# Editing a nanobody against L-threonylcarbamoyladenylate synthase

The target was L-threonylcarbamoyladenylate synthase from Cyanobacteriota, possibly a single domain of it: MTQVSIAALVAAARSGRLVSFPTDTVPALAACPTATHAIYAAKHRPADKPLILMAATPGELWPFVQGSTEEQRCWQQMAARSWPGAVTLVLPASDRIPPGLGSQARTIGLRVPQWTLTQIILQQTGPLATTSVNESNHPPLLSVAEIQDQFPDVLLSQDWPLPTVPEGQPPIPSTVMQWTGGSEWSVLRQGAARVEIL

The starting binder was this nanobody, numbered sequentially rather than by an antibody scheme: QVQLQESGGGLVQAGGSLRLSCKASGINSNISVTTWYRQAPGKERELVALILKHGGGLTVDSVKGRFTISRDNVQNTVYLEMNNLKPEDTAVYYCNAFSLLRYQDYWGQGTQVTVSS

Co-folded model of the target and the binder:
């Protein structure tokens, strides 16, 4: 059975294995930030589509961004309004970005999800590189059965809740906000969360 | 305050080995990521390796297979094991640490590595 205890899941993630867990949006497919190649191989993901770094706290994400003191204040204010929650912030990346996490435009996507099980996992693993659970260009898988069928080598967390999205409706992903400089944000994708820009 | 002390540099012949150490000291230095950089004369500082608090280490392609980064949690020390050294590895090596208590970077003063041909 590919569903495992939190302790086993944490150990697997730390060793570089692929794991999956629920979030407040869609389930995550995750790996240690230094083992991102496994995600790209499993999803047949194009190398130019970066992954999102998830952590239990915003503080764990800041070493991976680069900006002035004033920019960092703006980012921290947006994070305080948005996290934990269904918001991905796209910020200028620092030079300490493992492969797969940064864009060609030197940005990184960051998120602190709001899900108790996932918070407990991330507190123990530290930050994980994440994406949705699906082959590229296909809808995200939402159930343990679907994930086990298509990704048999991925370890899944126990206590997976039933989907809250009615059958036949598309899953609602995170809202994606990009920092554009000059104290401004751009909404790249409107998803589950409503975020006040002003 | 977190203070970083690098050690282990020196002069070595090509093909030789060195082990650099980065010891963090200070009150509760809860470090999330430790990074080794190097700067050769007249060149920009470049990342060489990093290690995460809870994860593994990573080295850049130019030193992959020759350098290994590791952590000793008891000694609160991060090591850079440098094998099969080449003259191109000659640089001042700097340790950087990001503290989760202060949400800021700390830098060591650097240690010189010189690889003679």
């Amino acid at each position: 059975m590919t569903q495992v205890s939190i302790a086993a899941l944490v150990a697997a993630a730390r060793s570089g294995r692929l794991v999956s867990f629920p979030t407040d949006t869609v389930p995550a497919l995750a790996a240690c930030p230094t083992a991102t190649h496994a995600i790209y191989a499993a999803k047949h993901r194009p190398a130019d589509k970066p992954l999102i770094l998830m952590a239990a706290t915003p503080g764990e994400l800041w070493p991976f961004v680069q900006g002035s003191t004033e920019e960092q204040r703006c980012w921290q204010q947006m994070a305080a309004r948005s996290w934990p929650g269904a918001v991905t912030l796209v910020l200028p990346a620092s030079d300490r970005i493992p492969p797969g996490l940064g864009s060609q435009a030197r940005t990184i996507g960051l998120r602190v999800p709001q899900w108790t099980l996932t918070q407990i996992i991330l507190q123990q693993t530290g930050p994980l590189a994440t994406t949705s659970v699906n082959e590229s260009n296909h809808p995200p898988l939402l159930s343990v059965a679907e994930i086990q069928d298509q990704f048999p080598d991925v370890l899944l967390s126990q206590d997976w809740p039933l989907p809250t999205v009615p059958e036949g409706q598309p899953p609602i992903p995170s809202t994606v906000m990009q920092w554009t400089g000059g104290s401004e944000w751009s909404v790249l994708r409107q998803g589950a969360a409503r975020v006040e820009i002003l | 305050q977190v203070q970083l002390q690098e050690s282990g540099g020196g002069l070595v012949q090509a093909g030789g080995s060195l082990r650099l150490s980065c010891k963090a000291s200070g009150i509760n230095s809860n470090i999330s990521v430790t990074t080794w950089y190097r700067q050769a004369p007249g060149k920009e500082r470049e990342l060489v390796a990093l290690i995460l608090k809870h994860g593994g280490g990573l080295t850049v392609d130019s030193v992959k297979g020759r350098f290994t980064i590791s952590r000793d949690n008891v000694q609160n020390t991060v090591y850079l094991e440098m094998n099969n050294l080449k003259p191109e590895d000659t640089a001042v090596y700097y340790c950087n640490a990001f503290s989760l208590l202060r949400y800021q970077d700390y830098w060591g003063q650097g240690t010189q590595v010189t690889v003679s041909s």

Every structure and binding effect here came from computation, and none was measured.

Mutant 1. We began with two binder edits, p.Val33Glu in CDR1 and p.Leu100Ser in CDR3. Val33 had rested against the target's Pro63, and Leu100 against its Glu60. Predicted affinity went down, and a long way. No convincing bound arrangement emerged. Trading two hydrophobic side chains for polar ones probably weakened the grip on that helical patch, though neither edit could be blamed individually.

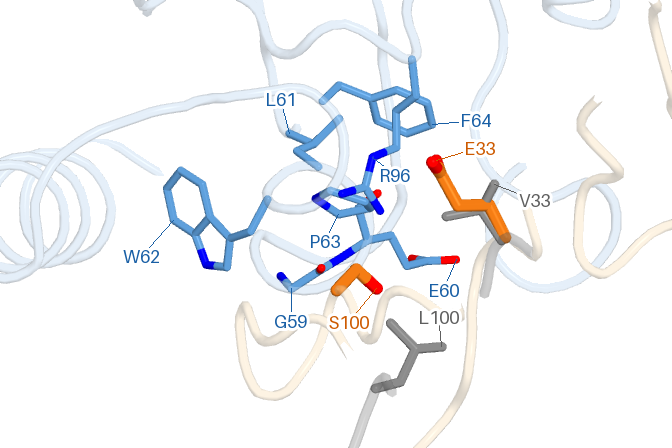
Edits p.Val33Glu and p.Leu100Ser overlaid on the parent's pose, with old side chains in gray, new ones in orange and target residues, including Glu60 and Pro63, in blue. In every panel, a dashed line is a polar contact in that particular model; the text counts only contacts that most of the models share.

Mutant 2. Next came p.Gly55Met in CDR2, where the glycine had made no lasting contact with the target. The way I saw it, this was a heavy loss for predicted binding. The mutant could not be placed reliably. Lost contacts did not explain that, but the loop may have needed glycine's flexibility or small size.

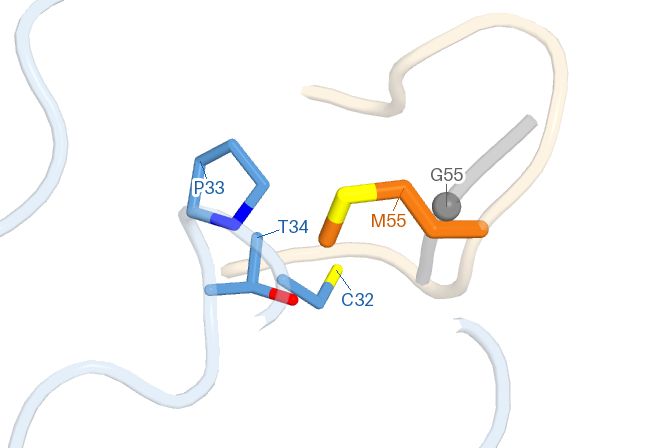
Edit p.Gly55Met overlaid on the parent's pose, beside the target's Cys32, Pro33 and Thr34.

Mutant 3. One position earlier was p.His54Asn. The histidine had hydrogen-bonded to the target's Arg14 and lain against Thr125 and Gly126. So here was the deal: the mutant was predicted to bind far worse, and its position on the target was uncertain. Asparagine can still make hydrogen bonds, so I suspected that it lacked the reach and packing surface of a ring.

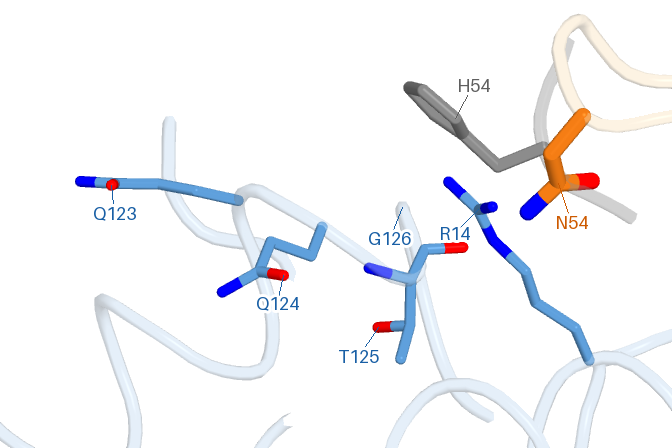
Edit p.His54Asn overlaid on the parent's pose, near the target's Arg14, Thr125 and Gly126.

Mutant 4. Also in CDR2, p.Leu52Gln replaced a leucine that had nestled against the target's Pro33 and Phe64. Set against the parent sequence, its predicted binding was judged far worse. No dependable complex appeared. Proline and phenylalanine side chains offer an amide no hydrogen-bonding partner, so glutamine probably paid for shedding water and got little back.

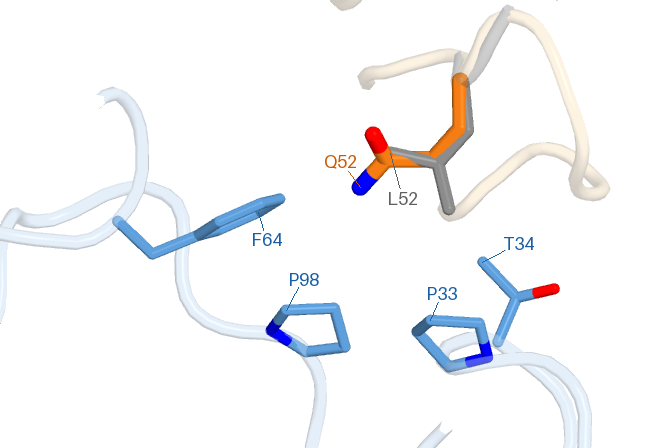
Edit p.Leu52Gln overlaid on the parent's pose, by the target's Pro33 and Phe64.

Mutant 5. With p.Leu100Lys, a positive charge replaced the CDR3 leucine that had leaned on the target's Glu60. The call on predicted affinity was down. Without a trustworthy pose, there was no evidence of a salt bridge. Leucine's compact, branched shape may have suited this spot better, so a nearby opposite charge was no guarantee of a gain.

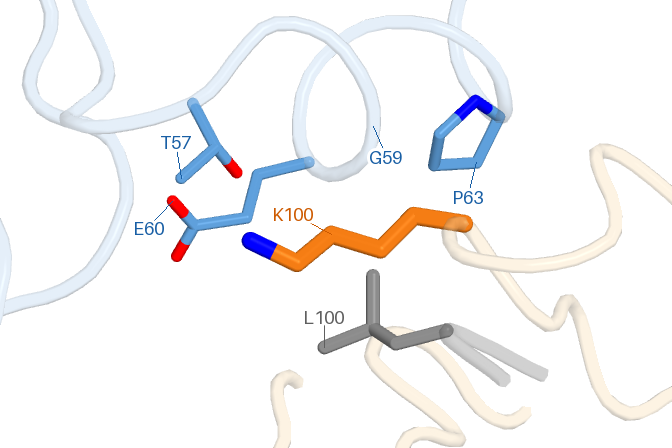
Edit p.Leu100Lys overlaid on the parent's pose, near the target's Gly59, Glu60 and Pro63.

Mutant 6. The edit p.Phe98Glu changed a CDR3 residue whose ring had sat against the target's Trp62 and Pro63. As I read it, that was a large loss for modelled binding. The nanobody found no clear resting place. Aromatic rings pack well against proline, and a carboxylate probably gave up that packing while putting charge on a nonpolar surface.

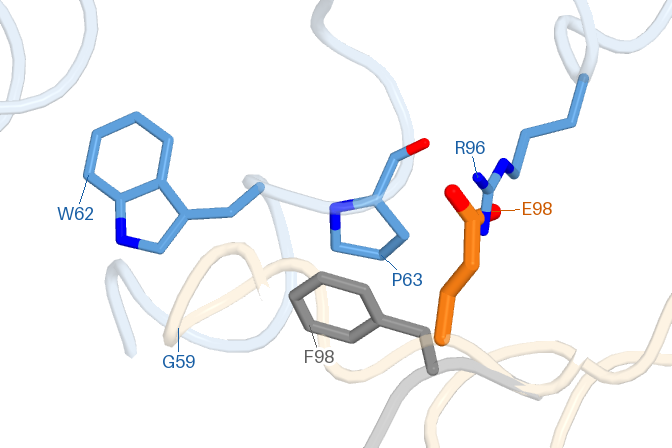
Edit p.Phe98Glu overlaid on the parent's pose, beside the target's Trp62 and Pro63.

Mutant 7. Here p.Thr35Asp in CDR1 came with p.Leu100Phe. Thr35 had only grazed the target's Arg96, while Leu100 had pressed against Glu60. The upshot was a mutant expected to bind far worse, with no credible placement. The aspartate may have been poorly accommodated, or the phenylalanine too bulky, and this pairing could not tell us which.

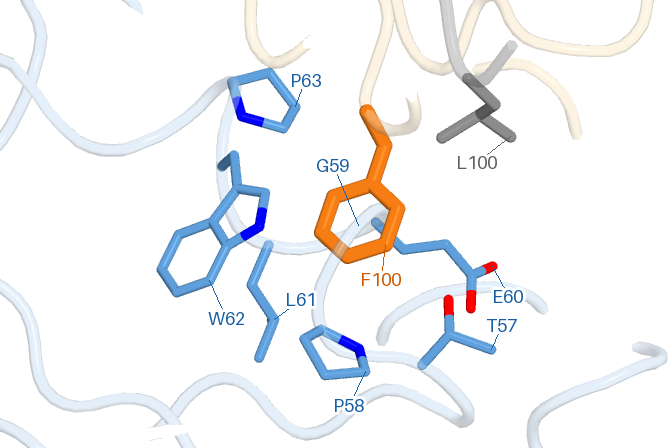
Edit p.Leu100Phe overlaid on the parent's pose, near the target's Glu60 and Pro63.

Mutant 8. This one combined p.His54Asn with p.Gly56Leu in CDR2. His54 had engaged the target's Arg14, Thr125 and Gly126, and Gly56 had brushed Cys32 and Thr34. Compared with the parent sequence, its computed binding came out far worse. The bound geometry was unresolved. The asparagine had already done similar damage alone, so all we learned about the leucine was that it brought no rescue.

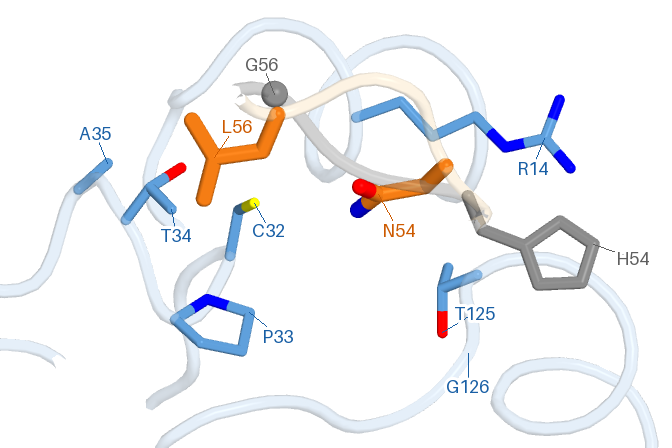
Edits p.His54Asn and p.Gly56Leu overlaid on the parent's pose, near the target's Arg14, Cys32, Thr34 and Thr125.

Mutant 9. Then came p.His54Thr, at the histidine that had linked the target's Arg14 with Thr125 and Gly126. Predicted affinity was marked sharply down, and no pose could be trusted. Threonine is short and branches close to the backbone, so it probably could not cover the surface the ring had covered.

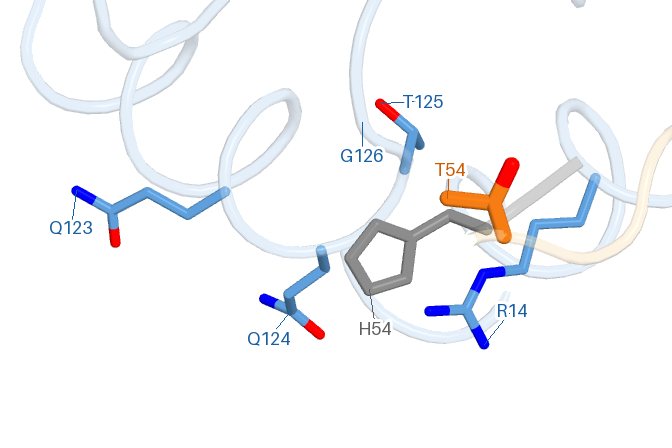
Edit p.His54Thr overlaid on the parent's pose, by the target's Arg14, Thr125 and Gly126.

Mutant 10. The edit p.His54Glu put an acid where histidine had hydrogen-bonded to the target's Arg14. To my eye, this was a major loss for predicted binding. The model did not settle on a complex. Glutamate can pair with arginine, but that possibility apparently did not make up for losing the ring.

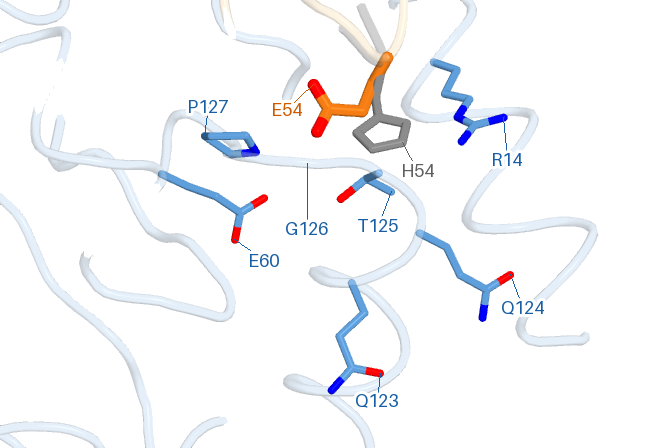
Edit p.His54Glu overlaid on the parent's pose, near the target's Arg14 and Gln123 through Pro127.

Mutant 11. In CDR3, p.Asp105Ser replaced the aspartate that had formed a salt bridge with the target's Arg96. Here was how it went: the mutant was predicted to bind much worse. Its docking was doubtful too. Serine is neutral and shorter, so the likely cause was the loss of a charged partner for an arginine that several binder residues surrounded.

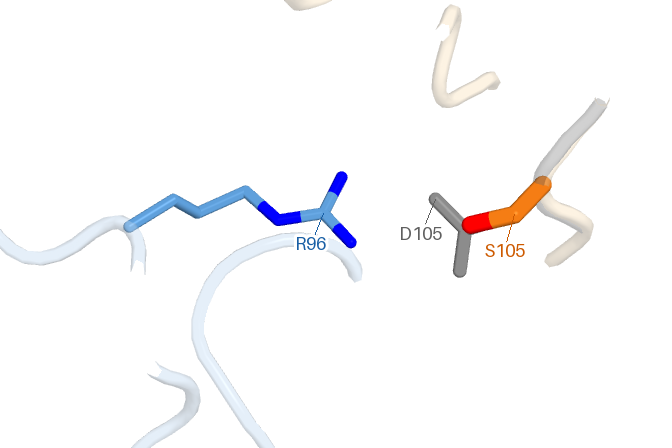
Edit p.Asp105Ser overlaid on the parent's pose, with the target's Arg96.

Mutant 12. With p.His54Tyr, we were again at the histidine that had touched the target's Arg14, Thr125 and Gly126. Weighed against the parent sequence, its predicted binding was judged better. Tyr54 lay against Arg14 and Thr125 without the old hydrogen bond. The binder's Gly55 gained a backbone hydrogen bond to the target's Thr34, while the binder's Leu58 lost touch with the target's Pro99. I inferred that a broad aromatic face mattered more here than histidine's hydrogen bond. This became the parent sequence.

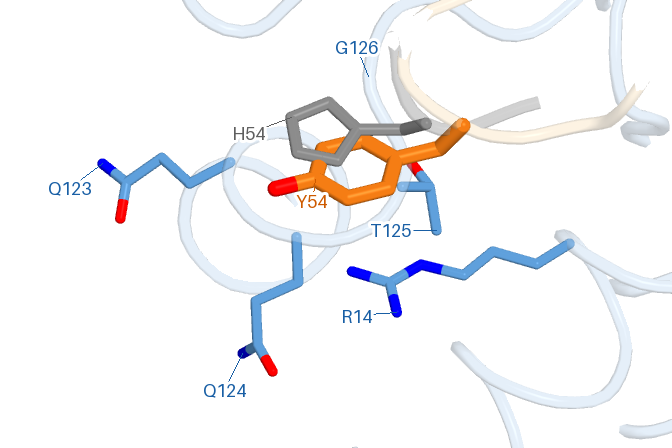
Edit p.His54Tyr, with the target's Arg14, Gln124, Thr125 and Gly126.

Mutant 13. On that background came p.Tyr54Asn and p.Gly56Gln. Tyr54 had rested on the target's Arg14 and Thr125, and Gly56 had just skimmed Thr34. The reading on predicted affinity was steeply down, with no reliable bound structure. That fitted the earlier results for asparagine at position 54, although the glutamine's share remained unknown.

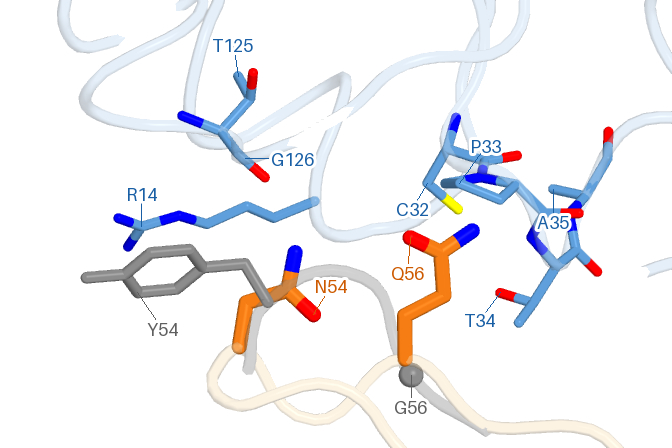
Edits p.Tyr54Asn and p.Gly56Gln overlaid on the parent's pose, near the target's Arg14, Thr34 and Thr125.

Mutant 14. The edit p.Phe98Tyr added a hydroxyl to the CDR3 ring that, in this parent sequence, had lain on the target's Pro63. The way I saw it, this was a gain for predicted binding. Tyr98 kept the Pro63 contact, consistent with that surface preferring an aromatic ring, but no new contact explained the improvement. The edit joined Tyr54 in the parent sequence.

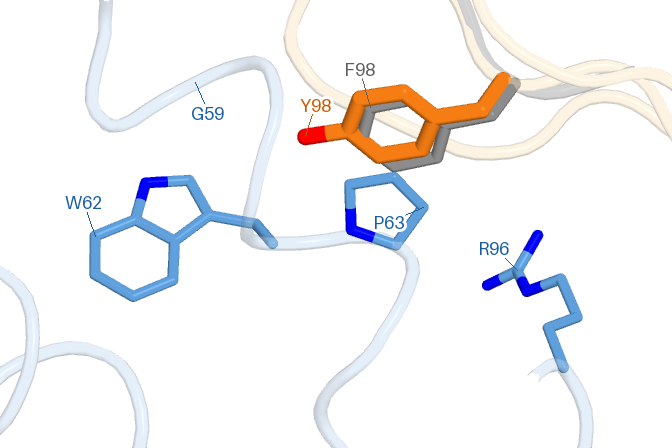
Edit p.Phe98Tyr, with the target's Gly59, Trp62, Pro63 and Arg96.

Mutant 15. Next, p.Val33Leu in CDR1 was paired with p.Tyr103Leu in CDR3. Val33 had touched the target's Pro63, and Tyr103 its Gly59. So here was the story: the mutant was expected to bind better. Leu33 kept Pro63 and also reached the target's Phe64 and Arg96, while Leu103 stayed against Gly59. The binder's Tyr98 now hydrogen-bonded to the backbone of that glycine. Fuller packing and the new bond plausibly helped, but the credit could not be divided between the edits. Both entered the parent sequence.

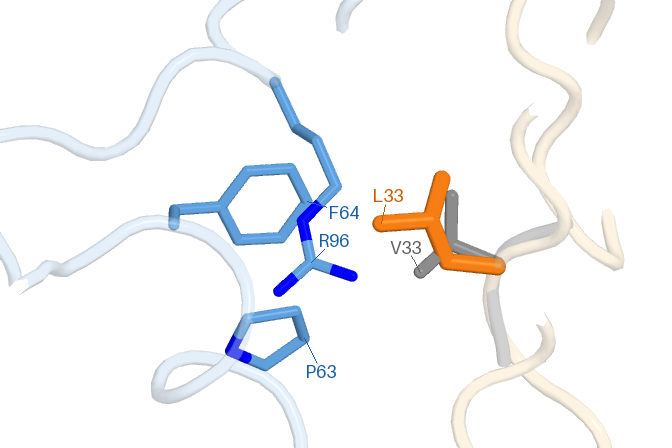
Edit p.Val33Leu, with the target's Pro63, Phe64 and Arg96.

Mutant 16. In CDR2, p.Leu50Val shortened a side chain that had pressed on the target's Arg96. Next to the parent sequence, its modelled binding was rated far worse. Val50 hardly reached the arginine. An arginine offers a long flank for packing as well as a charge, and removing one carbon probably left a gap beside it.

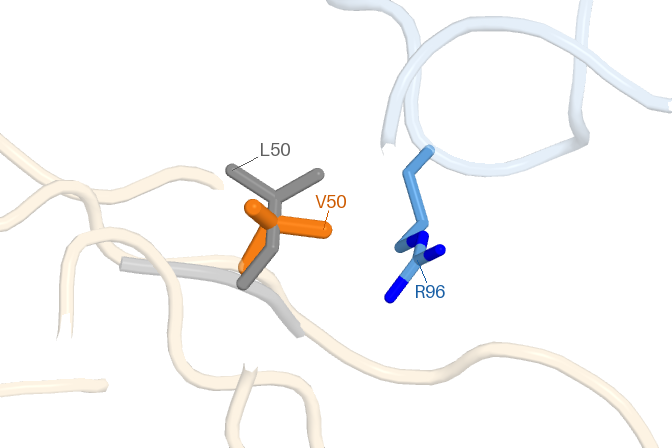
Edit p.Leu50Val, with the target's Arg96.

Mutant 17. The CDR2 edit p.Gly57Tyr replaced a glycine that had made only glancing contact with the target's Thr34. Predicted affinity came back essentially flat. Tyr57 made a backbone hydrogen bond to Thr34, and the binder's Tyr54 picked up the target's Gly126. Those gains may have been offset by lost loop flexibility. The parent sequence kept its glycine.

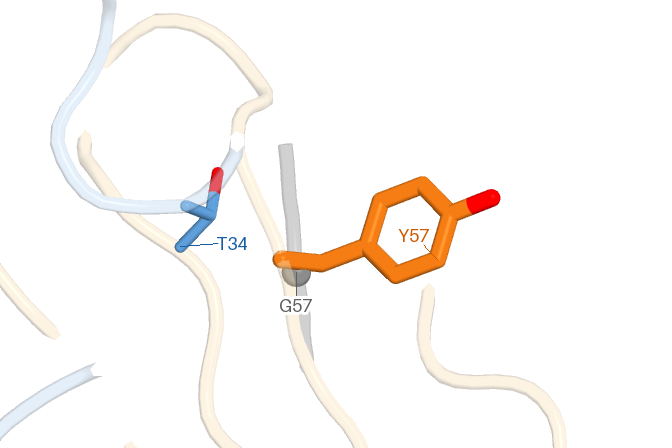
Edit p.Gly57Tyr, with the target's Thr34.

Mutant 18. The edit p.Gly55Pro changed a CDR2 glycine that, in this parent sequence, had lightly touched the target's Arg14. In my view, it was a loss for predicted binding. Pro55 did settle against the target's Cys32, but proline restricts the backbone. Together with the methionine result, this suggested that the loop needed glycine's freedom or small size. The edit was not kept.

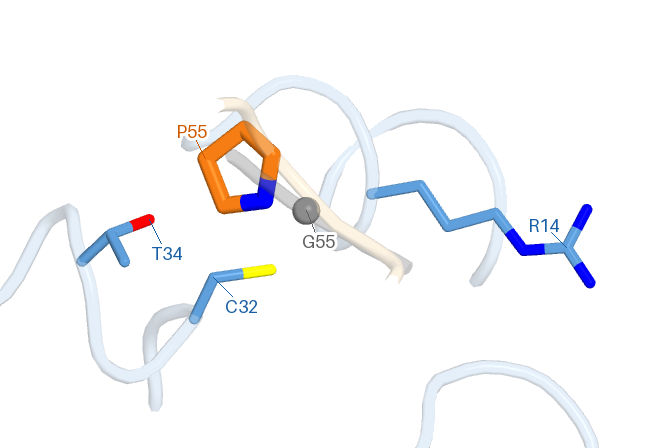
Edit p.Gly55Pro, with the target's Arg14, Cys32 and Thr34.

The best design overall was therefore mutant 15, carrying p.Val33Leu, p.His54Tyr, p.Phe98Tyr and p.Tyr103Leu. It was predicted to bind far better than the starting nanobody, with a confidently modelled interface.

Its sequence was: QVQLQESGGGLVQAGGSLRLSCKASGINSNISLTTWYRQAPGKERELVALILKYGGGLTVDSVKGRFTISRDNVQNTVYLEMNNLKPEDTAVYYCNAYSLLRLQDYWGQGTQVTVSS

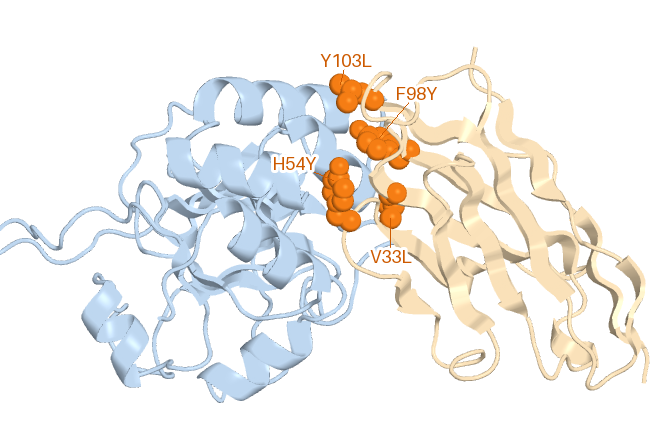
The whole final complex, with the target in pale blue, the binder in pale orange and the side chains that differ from the start as orange spheres.

So what did this target want? At its Arg96 loop, the predictions favored both charge pairing and close packing. The binder's Asp105 supplied the salt bridge and Leu50 a snug flank, and shortening either one was costly. The binder's Asn96 hydrogen-bonded to the arginine, Thr35 and Leu47 packed against it, and Tyr37 hydrogen-bonded to the neighboring target Asp95, although none of these was tested alone.

On the target's helical patch from Gly59 to Phe64, the predictions favored hydrophobic and aromatic side chains. Binder position 98 did best with tyrosine, which covered Pro63 and bonded to the Gly59 backbone. Leucines served at binder positions 33 and 103, with their benefit seen only jointly, and no replacement tried improved on Leu100.

In CDR2, the predictions favored an aromatic ring at 54, with Tyr54 finally resting on the target's Arg14, Gln124 and Thr125. They also favored leucine at 52 against the target's Pro33, and glycine at 55. The binder's Gly56 and Leu58 held the target's Thr34, while position 57 tolerated tyrosine without benefit.

What the predictions warned against was putting polar groups in place of hydrophobic packing, losing the ring at binder position 54, replacing Gly55, or adding a charge simply because its opposite lay nearby on the target.